# Fitting a minibinder to an acidic site on BruAb1_1472

A tyrosine sits on a strand of the UPF0260 protein BruAb1_1472, from *Brucella abortus* biovar 1, with leucines and a methionine nearby and acidic side chains all around. This was the target site for a series of variants of an 84-residue minibinder. All structures and binding effects here were predicted from modelled interfaces, not measured.

Target sequence: MTDKPFWQTKNLNQLTRSEWESLCDGCGQCCLHKLQDEDTDEIYWTSVACTLLNPETCQCRDYPNRKKTVPDCIFLTPEIVDEVDWLPVTCAYRLVAEGSDLYWWHPLVSGSPETVHEAGISVRGKVTAFDHDMQDDDDYLDHMVTPDKIAR

Starting binder: QRFARLDEEVLRVIARQAPDEEERRLVRAVLEAAARDGMRVLSVARVGDYYRARLRFRDGEEARAFIRQDGDQLRLIIWRALAR

In the starting model, the binder's fourth strand and the following loop paired backbone to backbone with target residues Lys34, Gln36 and Glu38. The binder's Phe66, Ile77 and Trp79 covered the target's tyrosine, Tyr44, and its hydrophobic neighbours Leu35, Leu141 and Met144, while arginines met the surrounding acids. Each design was made from, and compared with, the best so far: the incumbent.

## Design 1: F57R/R64H

For the F57R/R64H variant, predicted affinity rose relative to the start. On the binder's second strand, Phe57 had made no steady contact, whereas Arg57 formed a salt bridge with target Glu38. On the third, His64 still lay against target Asp137 and replaced packing on Asp138 with a hydrogen bond. Either could have helped, and both were carried forward.

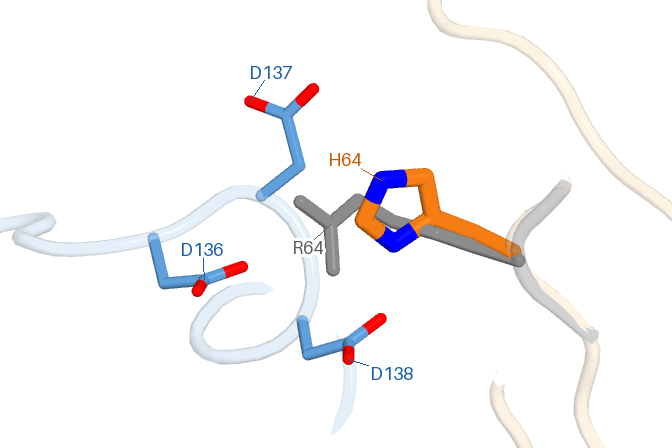
R64H beside target Asp136, Asp137 and Asp138, with the old side chain gray, the new one orange and target residues blue. Only one of the repeated predictions is pictured each time, with dashes for its possible hydrogen bonds; the description keeps to bonds found in a majority of the models.

## Design 2: R52H

R52H was predicted to reduce affinity compared with the incumbent. Arg52, on the binder's second strand, had rested against target Asp138; histidine touched target Leu141 instead. A long, positive side chain probably suited this acidic helix better.

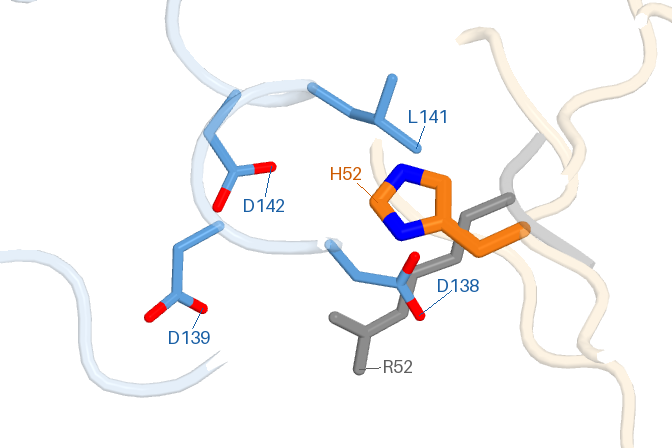
R52H with target Asp138, Leu141 and Asp142.

## Design 3: I77N

I77N gave a worse predicted binder. On the binder's fourth strand, Ile77 had packed against target Asp37 and Tyr44, and asparagine hydrogen-bonded to them instead. Polar groups must shed water to form such bonds, so these may not have repaid the lost packing.

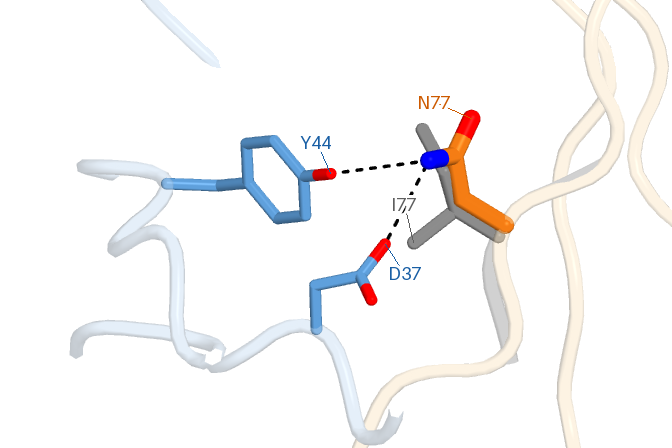
I77N with target Asp37 and Tyr44.

## Design 4: I78L/W79L

Carrying I78L/W79L, the binder was about unchanged in predicted binding. Its Leu78 kept isoleucine's packing and backbone bond with target Glu38. Its Leu79 retained tryptophan's contacts with target Leu35 and Leu141 and exchanged Asp137 for Tyr44, so the hydrophobic patch still had a partner. The incumbent stayed.

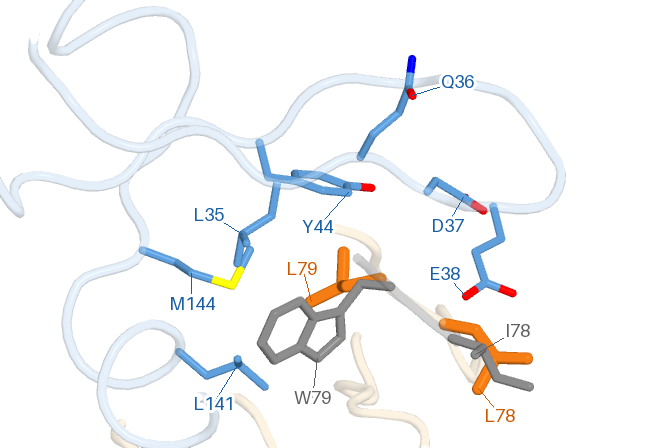
I78L/W79L with target Leu35, Glu38, Tyr44 and Leu141.

## Design 5: F66A/W79Y

With F66A/W79Y, the models suggested, binding would probably be compromised. Alanine on the binder's third strand lost phenylalanine's contacts with target Tyr44, Leu141 and Met144. The binder's Tyr79 reached those residues, but apparently could not replace two large rings. The effects of the substitutions could not be separated.

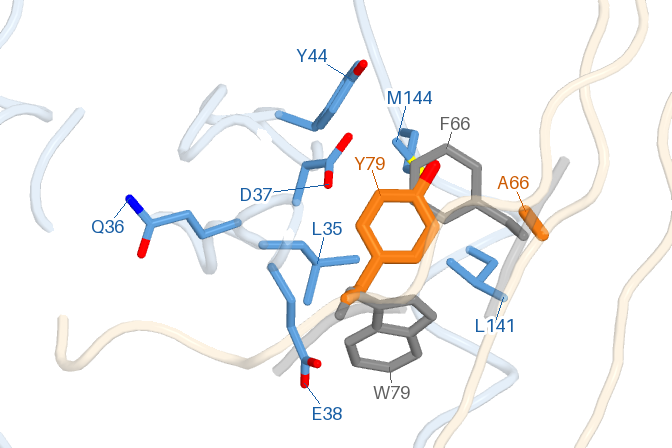
F66A/W79Y with target Leu35, Tyr44, Leu141 and Met144.

## Design 6: R80Q/R84Y

For R80Q/R84Y, computed affinity fell. The binder's Gln80 kept the backbone bond to target Gln36 but lost the salt bridge to Asp41. At the binder's end, Tyr84 made extensive contacts around target His33, yet gave up salt bridges to Asp72 and Asp131. Losing positive charge may have outweighed the new packing.

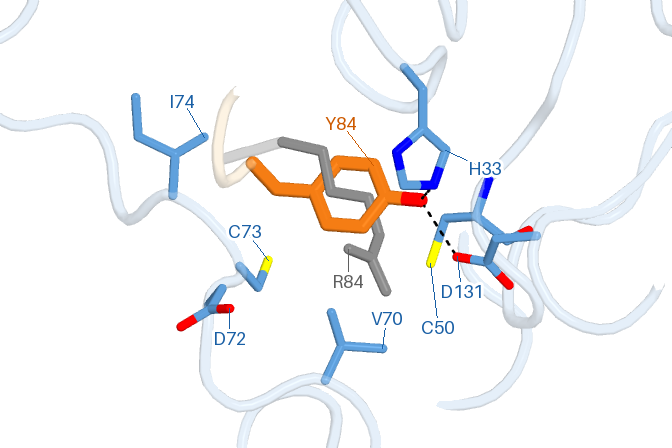
R84Y with target His33, Asp72 and Asp131.

## Design 7: A65W/R84M

A65W/R84M was predicted to reduce affinity sharply. Ala65, on the binder's third strand, had only grazed target Leu141, while its Arg84 had paired with target Asp72 and Asp131. The variant added bulk and removed a charge, but it could not be placed reliably on the target, so contacts could not explain the drop.

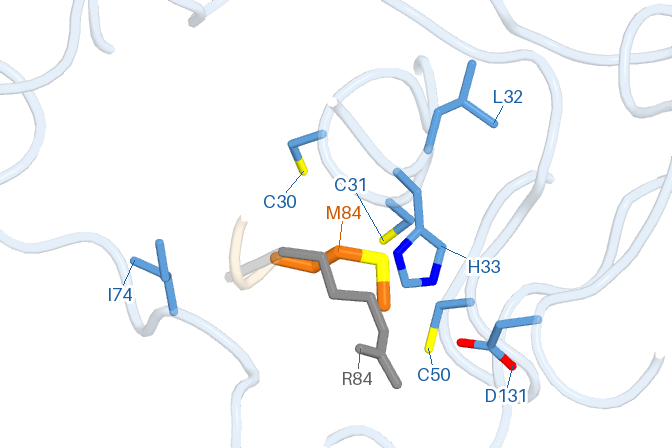
R84M with target His33, Cys50 and Asp131.

## Design 8: R80N

R80N brought no real change in predicted binding. The shorter asparagine lost arginine's side-chain contacts with target Gln36, Glu38 and Asp41 but kept the backbone bond to Gln36. Strand pairing seemed to matter more here than the side chain.

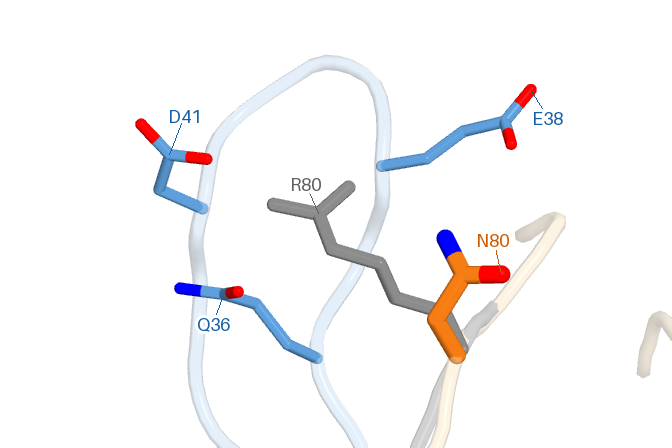
R80N with target Gln36, Glu38 and Asp41.

## Design 9: A81L

Carrying A81L, the binder improved in predicted binding. Ala81, on its fourth strand, had merely brushed target Lys34, whereas leucine reached target Tyr140. Burying a hydrophobic side chain against that ring probably supplied the gain, even though the binder's Arg80 and Arg84 lost salt bridges. This became the incumbent.

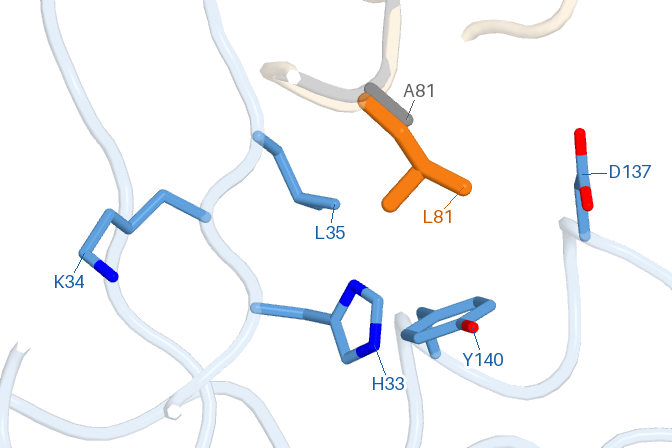
A81L with target Lys34 and Tyr140.

## Design 10: R52N/R84S

With R52N/R84S, binding was expected to suffer. The binder's Asn52 hydrogen-bonded to target Asp138, where arginine had packed, and touched Leu141. Its Ser84 lost backbone bonds to target Asp72 and Ile74 and only skimmed the surface. The result echoed R52H, though either substitution could have been responsible.

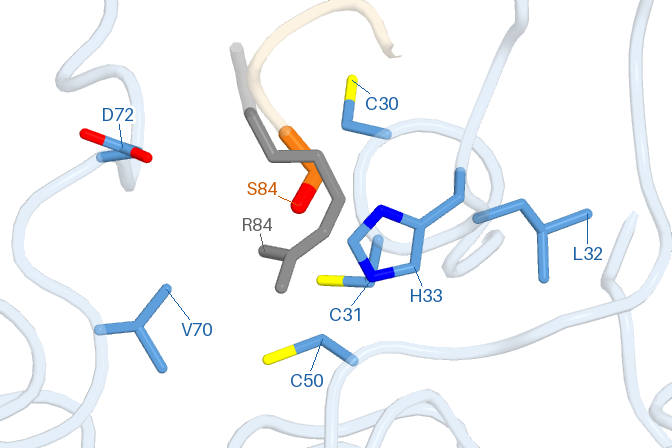
R84S with target Cys30, His33 and Asp72.

## Design 11: R54A/R68V

For R54A/R68V, modelled affinity stayed about level. The binder's Ala54, on the second strand, lost salt bridges to target Asp136 and Asp138; its Val68, on the third, lost touch with target Glu42 and Tyr44. Salt bridges compete with water and often yield little, and the binder's Arg80 may have compensated by rejoining target Asp41.

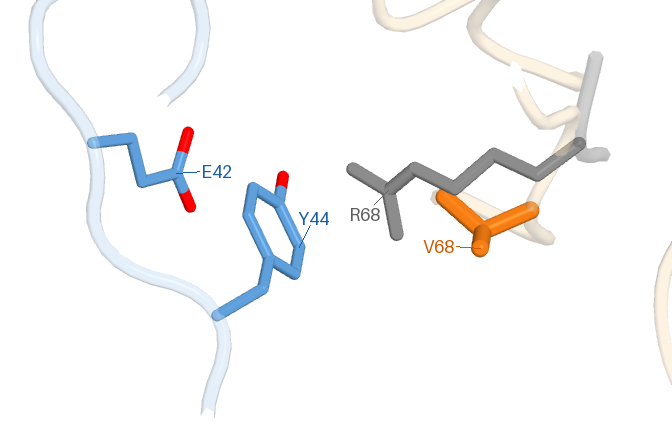
R68V with target Glu42 and Tyr44.

## Design 12: R75H

R75H was predicted to roughly preserve affinity. Arg75, on the binder's fourth strand, had bridged to target Asp37 and Glu42, while histidine found no lasting partner. A new salt bridge from the binder's Arg52 to target Asp138 may have offset the loss.

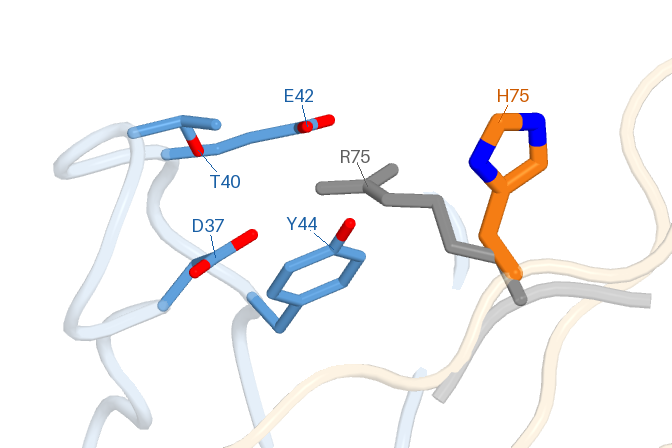
R75H with target Asp37 and Glu42.

## Design 13: W79L

W79L made a worse binder in the predictions. Leucine kept target Leu35 and Leu141 and added Gln36 and Tyr44, but lost Asp137, and the binder's Phe66 slipped off target Leu141. Tryptophan's broad ring may have filled the space better. W79L had been tolerated alongside I78L on an earlier incumbent, so its cost apparently depended on context.

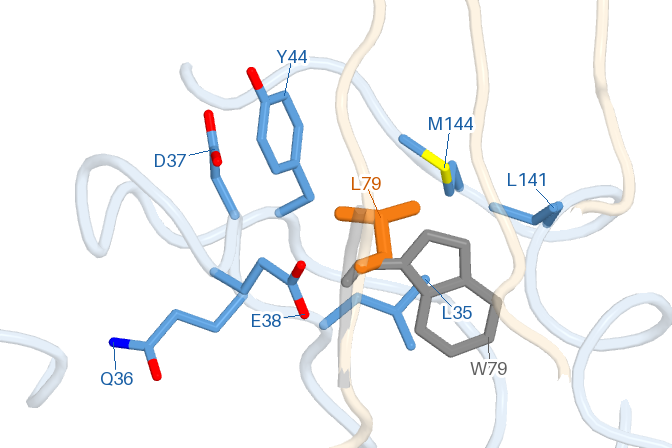
W79L with target Leu35, Gln36, Tyr44 and Leu141.

## Design 14: W79N/R80N

Carrying W79N/R80N, the binder was severely impaired in predicted binding, and it shifted on the target. Its Asn79 left target Leu35 and hydrogen-bonded to Asp138. Its Asn80 traded backbone pairing with target Gln36 for bonds to Asp37 and Asp39. Since R80N alone had been tolerated earlier, the likelier cause was a small polar residue facing the hydrophobic patch.

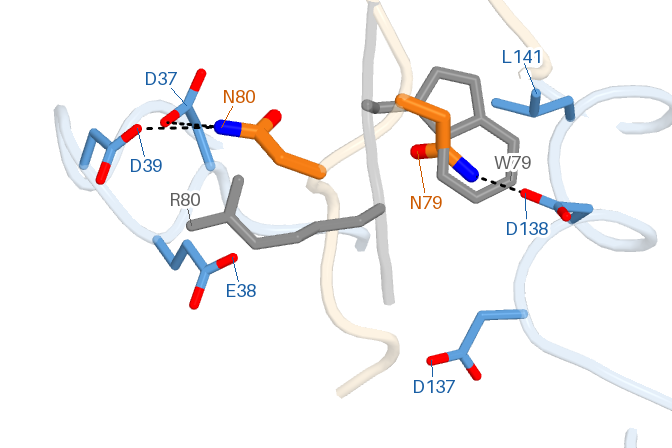
W79N/R80N, with the old binder laid onto the new pose, near target Asp37, Asp39, Asp138 and Leu141.

## Design 15: R57N

With R57N, binding was expected to be largely untouched. Asparagine gave up the salt bridge to target Glu38, while the binder's Arg84 gained contacts around target Cys30. This hinted, without proving it, that R64H had mattered more than F57R in the first design.

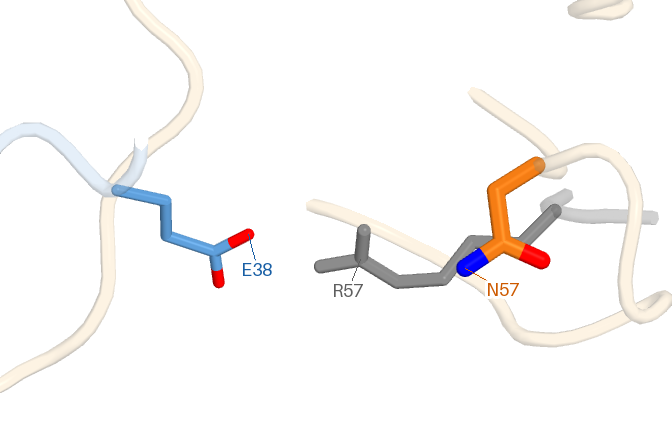
R57N with target Glu38.

## Design 16: F66V/W79L

For F66V/W79L, predicted affinity fell. The binder's Val66 kept target Leu141 and Met144 but no longer reached Tyr44. Its Leu79 touched much of the patch, though with less bulk than tryptophan. W79L alone had already hurt this incumbent, so valine need not have been the cause.

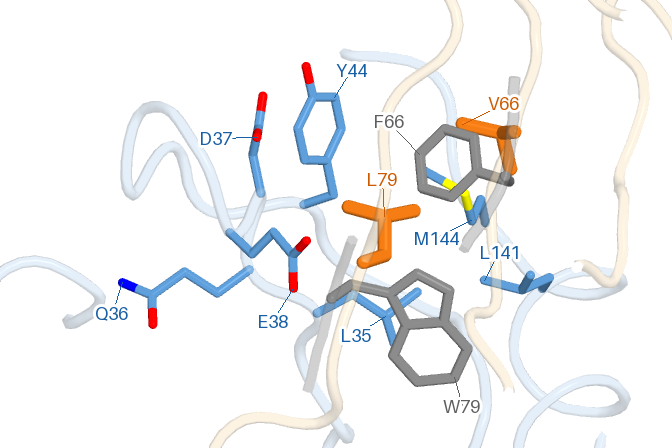
F66V/W79L with target Leu35, Tyr44, Leu141 and Met144.

## Design 17: Y50R/I77R

Y50R/I77R was predicted to leave affinity about the same. On the binder's second strand, Arg50 lost tyrosine's packing and hydrogen bond with target Leu141. Its Arg77 replaced packing on target Asp37 and Tyr44 with a salt bridge to Asp37. Charge may have compensated where the neutral asparagine of I77N had not.

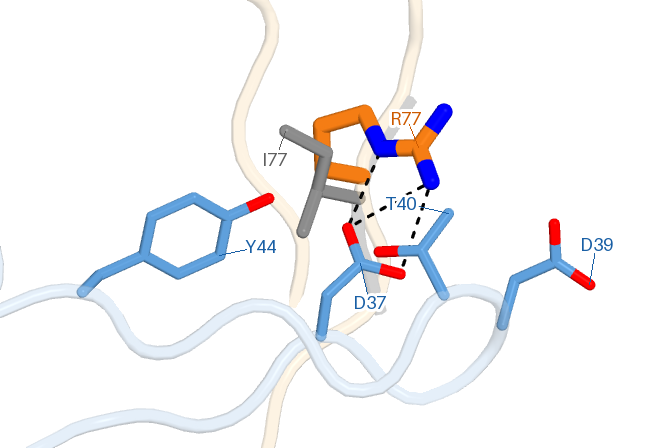
I77R with target Asp37 and Tyr44.

## Design 18: A53V/R68M

A53V/R68M gave a better predicted binder. Its Met68 stayed against target Tyr44 but dropped arginine's hydrogen bond to it and the salt bridge to Glu42. Methionine's flexible, nonpolar chain suits an aromatic ring. Binder position 53, on the second strand, made no steady contact before or after, though valine may have stabilized the strand. Neither was tested alone, and both were carried forward.

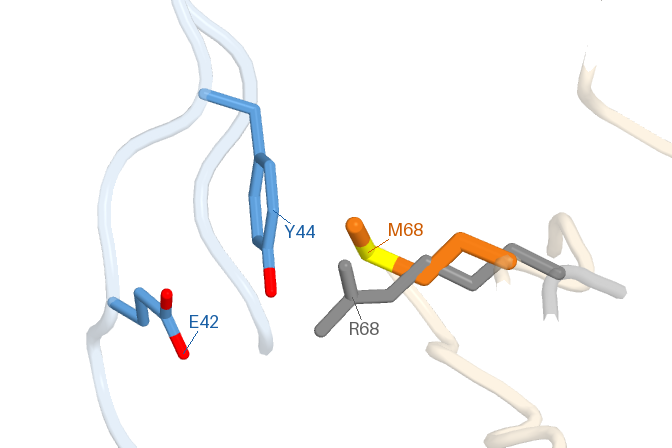
R68M with target Glu42 and Tyr44.

## Design 19: F66V

Carrying F66V, the binder was essentially unchanged in computed binding. Valine lost target Tyr44 and Met144 but held Leu141, which the binder's Tyr50 now also touched. A smaller hydrophobic residue apparently sufficed with the binder's Trp79 in place. The incumbent stayed.

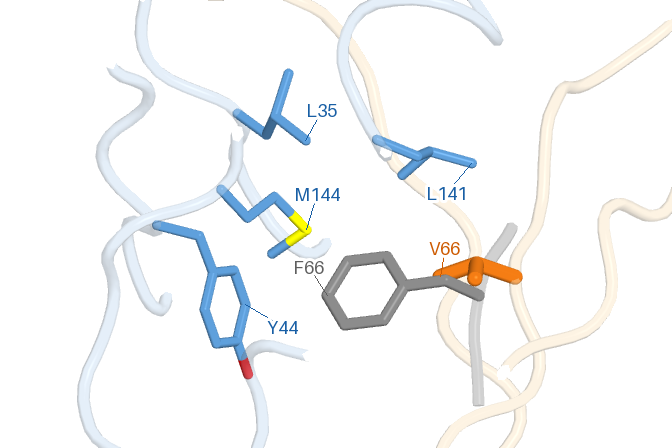
F66V with target Tyr44, Leu141 and Met144.

## What this target wants from a binder

The best overall was design 18, which carried A53V/F57R/R64H/R68M/A81L. Its interface was confidently modelled, and it was predicted to bind far better than the start.

Final binder: QRFARLDEEVLRVIARQAPDEEERRLVRAVLEAAARDGMRVLSVARVGDYYRVRLRRRDGEEAHAFIMQDGDQLRLIIWRLLAR

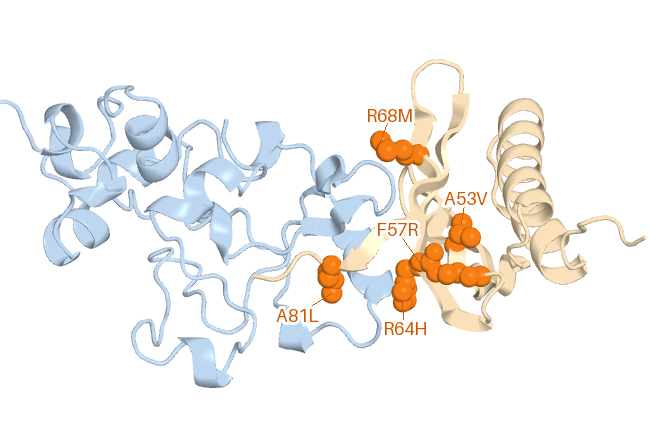
The final complex, with the target pale blue, the binder pale orange and side chains that differ from the start as orange spheres.

The predictions favored a binder strand paired with target Lys34 through Glu38, supported by hydrophobic side chains. On the binder, that meant tryptophan at 79 against target Leu35 and Leu141, leucine at 81 against target Tyr140, and isoleucine at 77 against target Tyr44. Phenylalanine or valine served at binder position 66, and methionine at 68 was favored together with valine at 53.

Despite the target's acidity, salt bridges from binder positions 54, 57, 68, 75 and 80 could be given up, singly or in the one pairing tried, at little predicted cost. Arginine looked worth keeping at 52, and less certainly at 84, which was never changed alone and had no steady contact in the final model. The predictions disfavored small polar residues at binder positions 77 and 79, even when they formed new hydrogen bonds, and shrinking 66 and 79 together.